Designing an antibody Fv against a Cro/CI family transcriptional regulator

The target was a Cro/CI family transcriptional regulator from Marinihelvus fidelis: MALISAQGDAYVKEITLKEFLEENTQNAAAIALGVGQSAIAQMVSSNRDIRFVMDARGEVINAYELKPLGKQPARASQRAA

The starting Fv, with residues numbered sequentially along each chain, was: VH: QVQLVQSGAEVKKPGSSVKVSCKASGGISSILNISWVRQAPGQGLEWMGWINSVFGTTNYAQKFQGRVIITADESSNTAYMELNSLKSEDTAVYYCAKIRVLVSTKKKGGISNALDIWGQGTMVTVSS VL: DIVLTQTPLSLPVSLGDQASISCRSSQSLVDSDGDTQLHWYLQKPGQSPKLLIYKVSNRASGVPDRFSGSGSGTDFTLKISRVEAEDLGVYFCSQSVQFLRPTFGAGTKLELK

Computed backbone of the complex, before any changes:
């Protein structure tokens, strides 16, 4: 993944957990996120949107989870018609 | 470079509590996986616990279970360690430290979970 | 918890000596990827600990090549081929194979005779 932010930090990229696991083990993801390896498997099977922030050296310097907004309102939005 | 900057020294009475802060600075927010380690004068390193800032989960060493509370505030990029019911034997330097996670599946120097970045330490003195 | 036993606890040396510090683990430190999560730290007087060697034998950035680590399974050794004054201090081994509950050895004080 080649998304590079010019804001705040010189060269960072953000990749998904699935992209991370194309090149790295579930154990590596577990270490990076500070969780047990079974939690990584659960995150994948549940399609959770976990993002890793990496610098140009390949160091994981942050991570976060994106959660969908409006899952309940999404159904309400469809019914607003 | 990422640095961990801790709050200043404290003098406390037995039975009170202390809360030490640890702020990551000098780069992208990186309070991910902060450990707390203490060292009594002339003694070795003693791991106290840690926090995962993504999920807010904690793990505490058995010795400190029930007395330590580790928290993180993502908005301020700061982790905290609170130690309650202080005793004179809690007199120590308290360190925060974080893992540097360097991902390389092709080299022996790949994933490591060593504590690579350490704060400067916070002296906590407990005396009556 | 995994217990790390360091020997010796005090190691008096003359400058220029070779030094050898042992760390023995109560159980294997090999993780599910086959990596051995045994690390060495040096704490110089009045300073924070500093990572010296990670994963048995990998020198951290800026660490001179007179430092070497070796071992496998449960037995590990840190060697200094030629001790210099700047090497004096306390050496700790640490395991993070149980990375949610890491532990430290008691330390080895490297000091002048």

All structures and effects on binding described here were inferred from computed models, and none was measured.

Trial 1. Heavy Thr105 was changed to Pro and heavy Ser112 to Gly. The interaction with the target was predicted to be unaffected, and the starting design remained the reference, the best design so far. Both positions lay in CDR-H3, at the fringe of the interface. Residue 105 grazed target Glu23 before and after, while Gly112 brushed target Asn27 as well as the Ile31 that serine had skimmed. Proline restricts a backbone and glycine loosens it, but neither displaced an important side chain here. Hydrogen bonds from light Asp31 to target Asn27 and from light Asp33 to target Thr25 disappeared, perhaps offset by new packing from heavy Ser30 and Leu32.

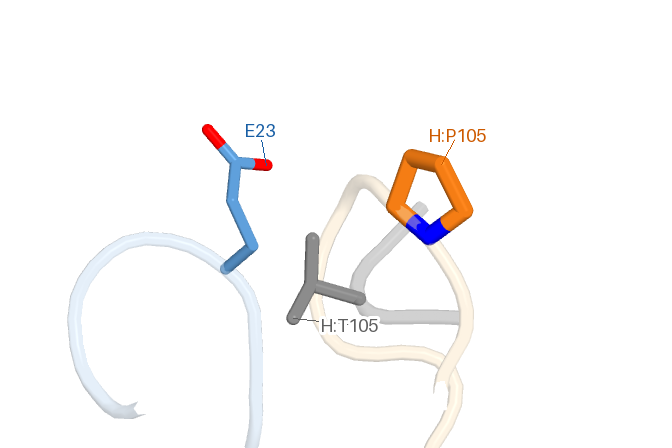
Heavy Thr105 to Pro beside target Glu23, with the old binder laid onto the new pose, the old side chain in gray, the new one in orange and the target in blue. The close-ups each come from a single predicted structure, whose polar contacts are dashed; the discussion ignores those that don't recur across predictions.

Trial 2. Light Asp31 was changed to Thr and light Asp33 to Asn. In the model, this variant bound less strongly than the reference, and it was set aside. Both CDR-L1 aspartates had formed hydrogen bonds with target Asn27, and Asp33 had formed another with target Thr25. Thr31 made no steady contact, Asn33 merely rested against Thr25, and the intervening light Ser32 lost its bond to target Gln37. A carboxylate is a strong acceptor for amide and hydroxyl groups, so the neutral replacements probably held this polar patch less well. The cost could not be assigned to either change alone.

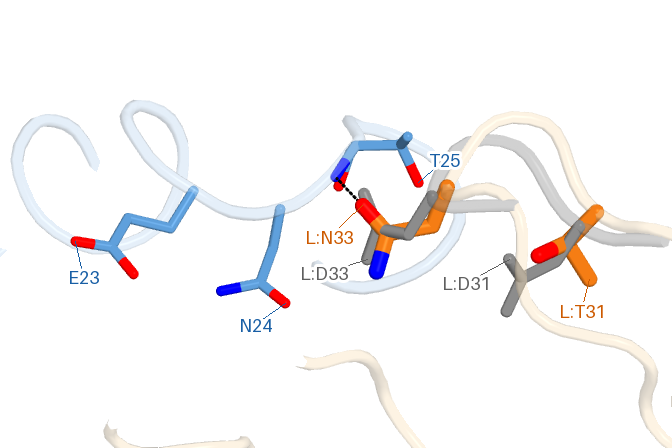
Light Asp31 to Thr and Asp33 to Asn near target Glu23, Asn24 and Thr25, with the old binder laid onto the new pose.

Trial 3. Heavy Leu32 was changed to Pro and heavy Val103 to Tyr. The variant was expected to show weaker binding than the reference and was dropped. In CDR-H1, Leu32 had lain against Asn62 on a target strand, a contact that proline did not keep. In CDR-H3, Val103 had nestled among target Phe20, Asn24 and Met54. Tyrosine preserved the backbone hydrogen bond to target Gly58 and reached target Ile15, but drew away from Asn24. The ring may have been too bulky for this site, or proline may have distorted CDR-H1.

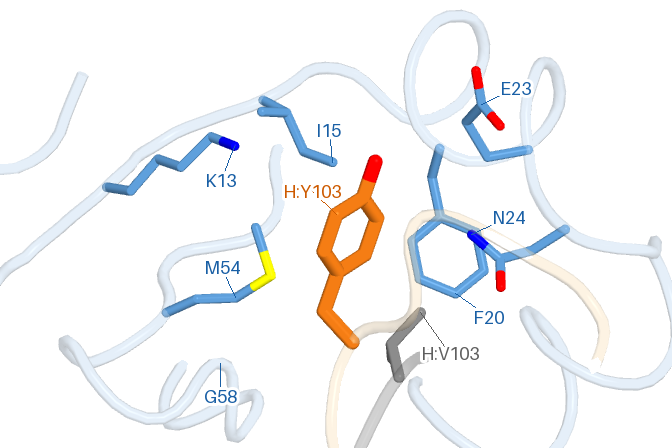
Heavy Val103 to Tyr among target Ile15, Phe20, Asn24, Met54 and Gly58.

Trial 4. Heavy Ser30 was changed to Asp. With this change applied, predicted binding was maintained, and the reference stayed in place. The CDR-H1 serine had only skimmed target Ile61, whereas aspartate settled against the neighboring Asn62. It formed no hydrogen bond or salt bridge, which may explain why the added charge brought no advantage.

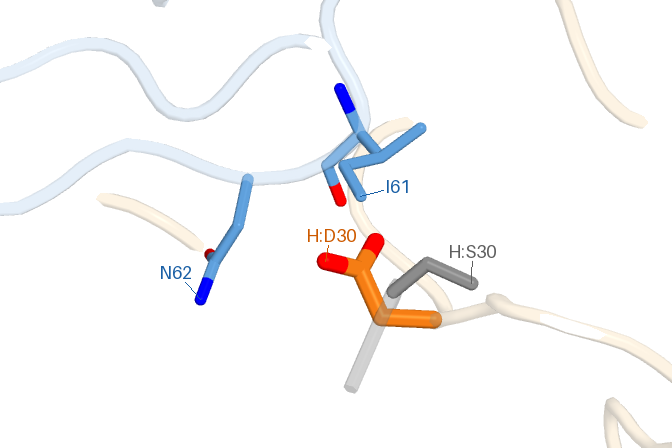
Heavy Ser30 to Asp beside target Ile61 and Asn62.

Trial 5. Heavy Leu102 was changed to Glu and light Phe99 to Ile. Computed affinity was preserved, and neither change was carried forward. Leu102 in CDR-H3 had lain along the target loop of Arg57, Gly58 and Glu59. Glutamate touched only Glu59, bringing two negative charges together. In CDR-L3, the smaller Ile99 kept the ring's contacts with target Ala30 and Ile31 but not those with Gly34 and Val35. Both changes looked unfavorable, and the only gain, between heavy Ile28 and target Ala10, did not clearly explain why they were tolerated.

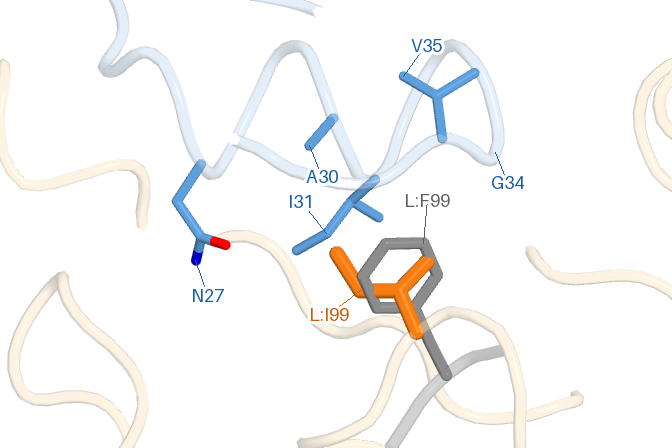
Light Phe99 to Ile near target Asn27, Ala30, Ile31, Gly34 and Val35.

Trial 6. Heavy Asn33 was changed to Leu. The modelled interaction was essentially unaffected, so the reference was retained. This CDR-H1 asparagine had formed a hydrogen bond with the backbone of target Ala32. Leucine, whose side chain cannot form one, leaned on target Gly34 instead. Heavy Lys98 gained a salt bridge to target Glu59, while light Asp31 and Ser32 lost their hydrogen bonds. The gains and losses apparently balanced.

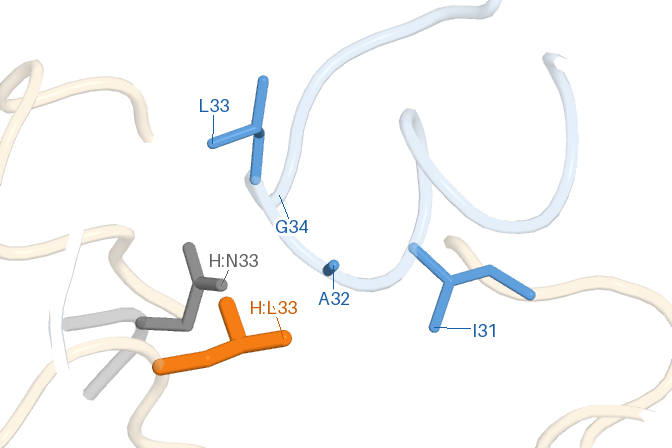
Heavy Asn33 to Leu beside target Ile31, Ala32, Leu33 and Gly34.

Trial 7. Light Leu29 was changed to Val. This variant appeared in the prediction to bind more strongly than the reference, and it became the new reference. Neither leucine nor valine made steady contact with the target, so the contacts offered no explanation. Position 29 usually points inward and supports CDR-L1, and a shorter side chain may have subtly adjusted the loop that presents light Asp31, Ser32 and Asp33.

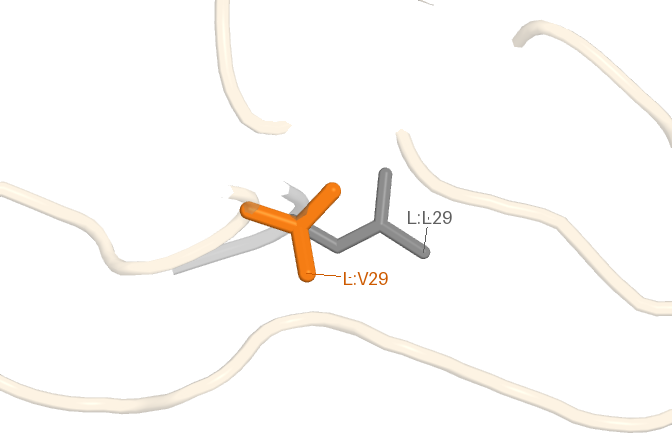
Light Leu29 to Val, with no target residue close enough to be drawn.

Trial 8. Heavy Val54 was changed to Asn and heavy Ser112 to Lys. Weaker binding than the reference was predicted, and the pair was discarded. Val54 in CDR-H2 had packed against target Ala63. Asparagine kept that contact and added hydrogen bonds to target Asn62 and the Ala63 backbone. Nearby, however, heavy Asn52 lost a bond to the backbone of target Gly34, and heavy Phe55 moved from target Val35 to Tyr64. Lys112 gave up the serine's faint contact with target Ile31. The new bonds may have drawn CDR-H2 out of a better position, although the lysine could also have been responsible.

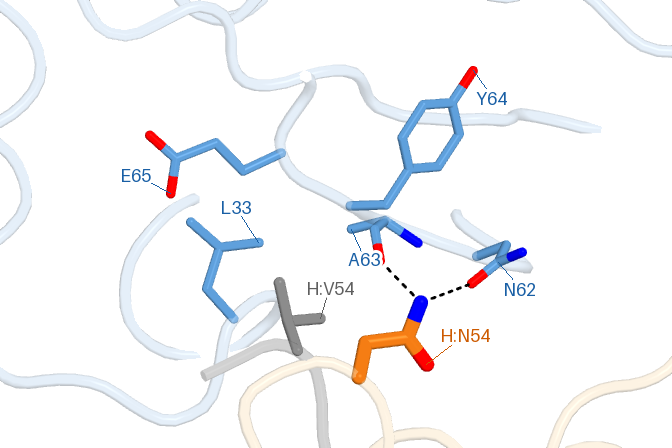
Heavy Val54 to Asn near target Leu33, Asn62, Ala63, Tyr64 and Glu65.

Trial 9. Heavy Ser112 was changed to Leu. With leucine in place, modelled binding held steady, and the reference was kept. Although target Ile31 offered a nonpolar surface nearby, the longer side chain found no steady contact. Elsewhere, heavy Asn52 exchanged its bonds to the backbone of target Leu33 and Gly34 for one to Ala32. Glycine, lysine and leucine had all failed to gain a grip from position 112, suggesting that it was poorly placed to pack against the target.

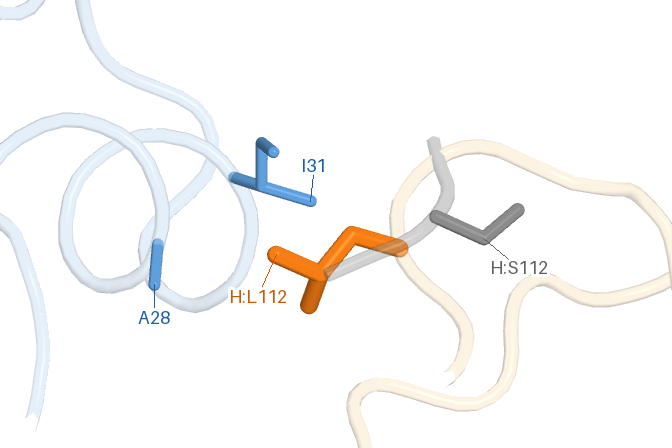
Heavy Ser112 to Leu near target Ala28 and Ile31.

Trial 10. Light Asp35 was changed to Asn. Predicted affinity was preserved, and the change was not adopted. Unlike light Asp31 and Asp33, this CDR-L1 aspartate had no steady partner on the target, and neither did its replacement. Removing its charge therefore broke no direct interaction. Heavy Asn52 again switched to the backbone of target Ala32 without a net effect.

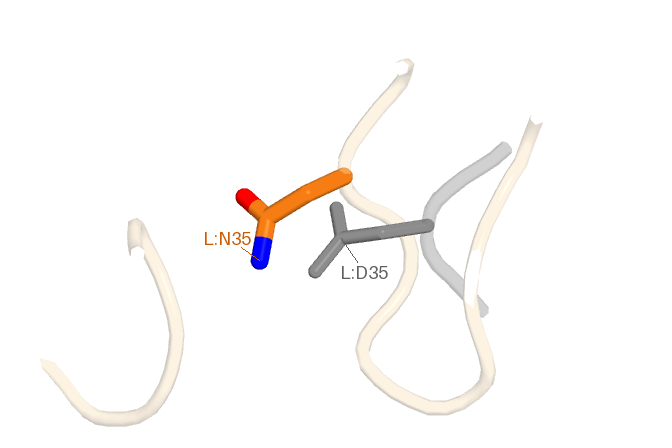
Light Asp35 to Asn, with no target residue close enough to be drawn.

Trial 11. Heavy Ile111 was changed to Phe and heavy Ala114 to Pro. The computed interaction benefited, and this variant became the reference. Ile111 in CDR-H3 had rested on Ala28 and Ile31 of a target helix, and the broader ring covered Asn27 too. Position 114 made no steady contact with either side chain, but proline may have stiffened the loop. The binder shifted on the target, with heavy Asn52 and Val54 closing against target Leu33 and heavy Arg100 losing its salt bridge to target Glu59. Wider packing and a firmer loop were both plausible causes of the gain.

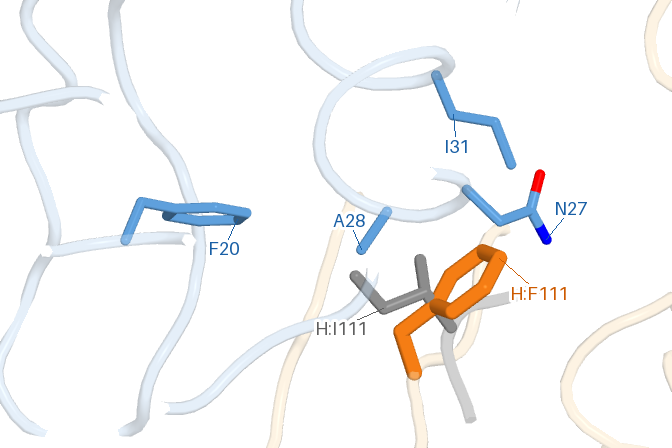
Heavy Ile111 to Phe near target Phe20, Asn27, Ala28 and Ile31.

Trial 12. Heavy Ser30 was changed to Phe and heavy Phe111 to Leu. The variant was modelled as binding about as strongly as the reference, which was retained. Phe30 packed against target Asn62, where serine had made only glancing contact. Leu111 kept target Ala28 but released Asn27 and Ile31. Either the gain at one site compensated for the loss at the other, or the ring at 111 mattered less than its contacts suggested.

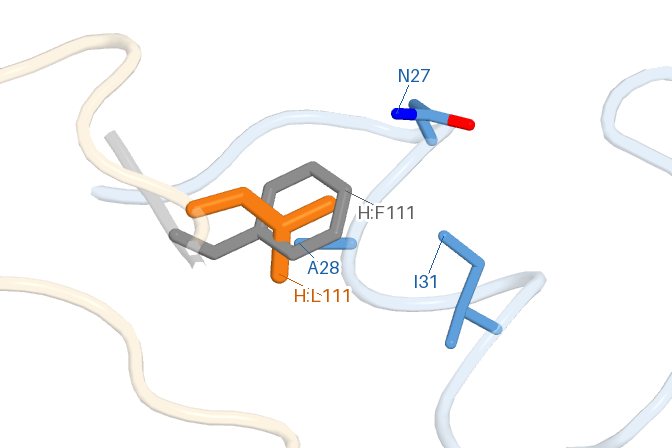
Heavy Phe111 to Leu beside target Asn27, Ala28 and Ile31.

Trial 13. Light Pro102 was changed to Ile. Binding was expected to be on par with the reference, and the change was left out. This CDR-L3 position had no steady contact with the target before or after. Replacing proline frees the backbone, but that freedom alone seemed to make little difference.

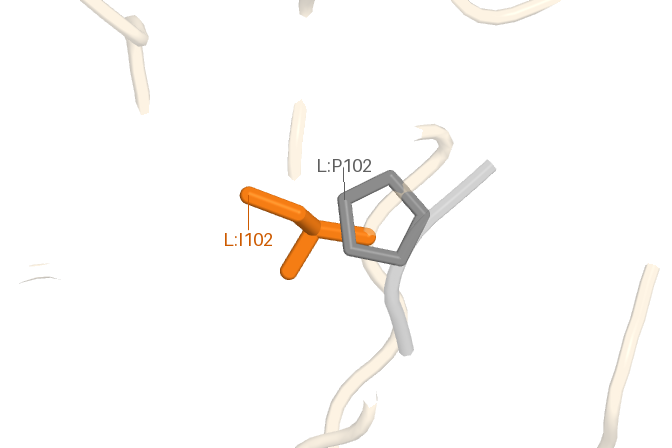
Light Pro102 to Ile, with no target residue close enough to be drawn.

Trial 14. Light Gln98 was changed to Asn and light Pro102 to Ile. With both applied, predicted binding was enhanced, and the variant became the reference. Neither position engaged the target directly, but the CDR-L3 residues between them gained contacts: light Phe99 with target Val35, and light Leu100 with target Ile31. Heavy Phe55 also reached target Glu65. Because Ile102 alone had been neutral, the gain probably required Asn98, either by itself or together with Ile102. The changes may have reshaped the loop so that its nonpolar tip fitted more closely.

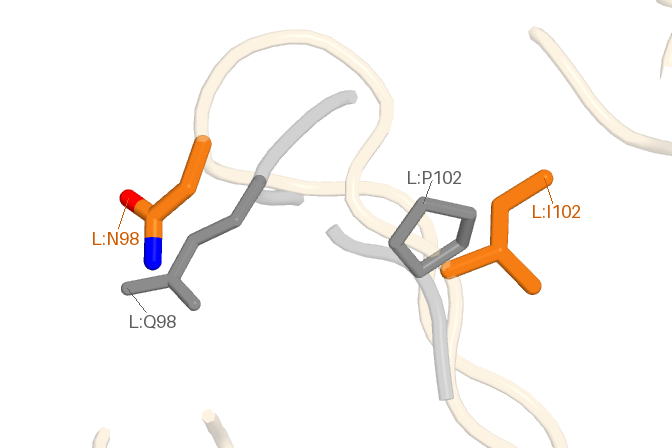
Light Gln98 to Asn and Pro102 to Ile, with no target residue close enough to be drawn.

Trial 15. Heavy Phe55 was changed to Val and heavy Val103 to Met. Predicted affinity fell sharply, and the reference stood. Phe55 in CDR-H2 had spanned target Val35, Met43 and Glu65, whereas valine only grazed Leu33. Heavy Val54 and Thr57 also lost their hold on target Leu33 and Gly34, respectively. Met103 touched target Phe20, Met54 and Val60 but lacked the backbone hydrogen bond to Gly58. Two anchors were thus disturbed at once, one apparently by too small a side chain and the other by too long a one, and their shares of the loss could not be separated.

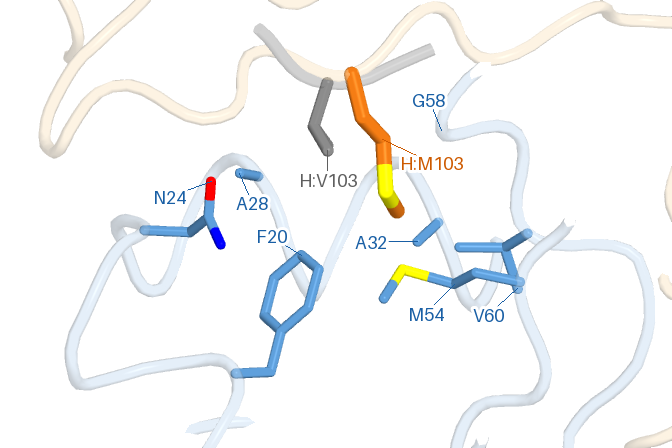
Heavy Val103 to Met among target Phe20, Asn24, Met54, Gly58 and Val60.

Trial 16. Heavy Phe55 was changed to Arg and heavy Phe111 to Ile. The predicted interaction suffered severely, and the variant was rejected. Arg55 lay against target Leu33 instead of covering Val35 and Met43, and it brought a positive charge close to target Arg48. Ile111 barely reached target Ala28. The binder shifted, and heavy Asn52 and Val54 came away from Leu33. Isoleucine at 111 had served in earlier references, and both of the large losses involved replacing Phe55, so the missing ring at 55 was the likelier main cause.

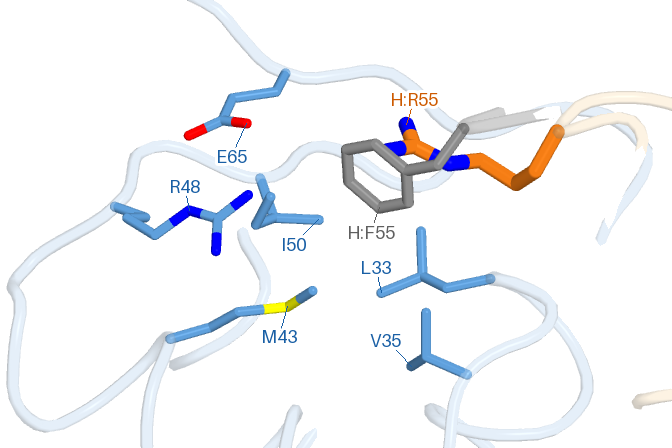
Heavy Phe55 to Arg near target Leu33, Val35, Met43, Arg48 and Glu65.

The best design overall came from trial 14. It carried heavy Phe111 and Pro114 together with light Val29, Asn98 and Ile102, and it was predicted to bind far better than the starting design, through a confidently modelled interface. Its sequence was: VH: QVQLVQSGAEVKKPGSSVKVSCKASGGISSILNISWVRQAPGQGLEWMGWINSVFGTTNYAQKFQGRVIITADESSNTAYMELNSLKSEDTAVYYCAKIRVLVSTKKKGGFSNPLDIWGQGTMVTVSS VL: DIVLTQTPLSLPVSLGDQASISCRSSQSVVDSDGDTQLHWYLQKPGQSPKLLIYKVSNRASGVPDRFSGSGSGTDFTLKISRVEAEDLGVYFCSQSVNFLRITFGAGTKLELK

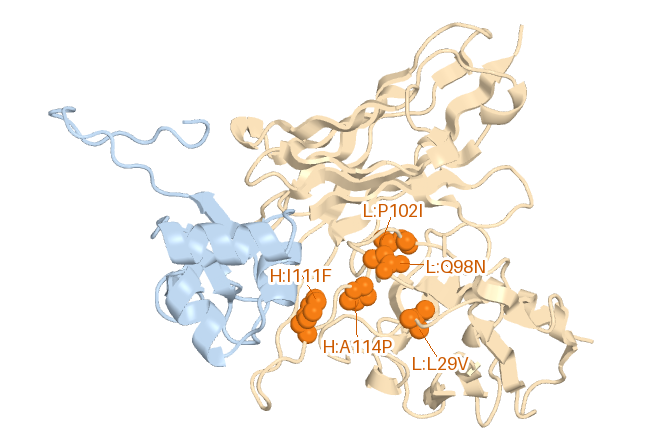
The final complex, with the target in pale blue, the binder in pale orange and the side chains that differ from the start as orange spheres.

The predictions favored a binder with an aromatic ring at heavy 55, covering target Val35 and Met43, and a compact nonpolar residue at heavy 103, beside target Phe20. Heavy Val101 and Val103 paired their backbones with target Val60 and Gly58, while heavy Asn52 and Thr57 bonded to the backbone of target Ala32 and Gly34. The surface around target Ile31 suited nonpolar side chains at heavy 111 and light 99 and 100, though rings there were not clearly essential. The polar patch of target Thr25, Asn27 and Gln37 was best served by light Asp31, Ser32 and Asp33.

The models argued against small or positively charged residues at heavy 55, larger ones at heavy 103, and neutralizing both contacting CDR-L1 aspartates, although each of these was tested only in a paired change. Extra hydrogen bonds did not guarantee a gain, and fringe positions such as heavy 30 and 112 offered little. Four of the five retained changes made no steady contact with the target, so the predictions favored keeping the anchors and adjusting the loop residues that support them.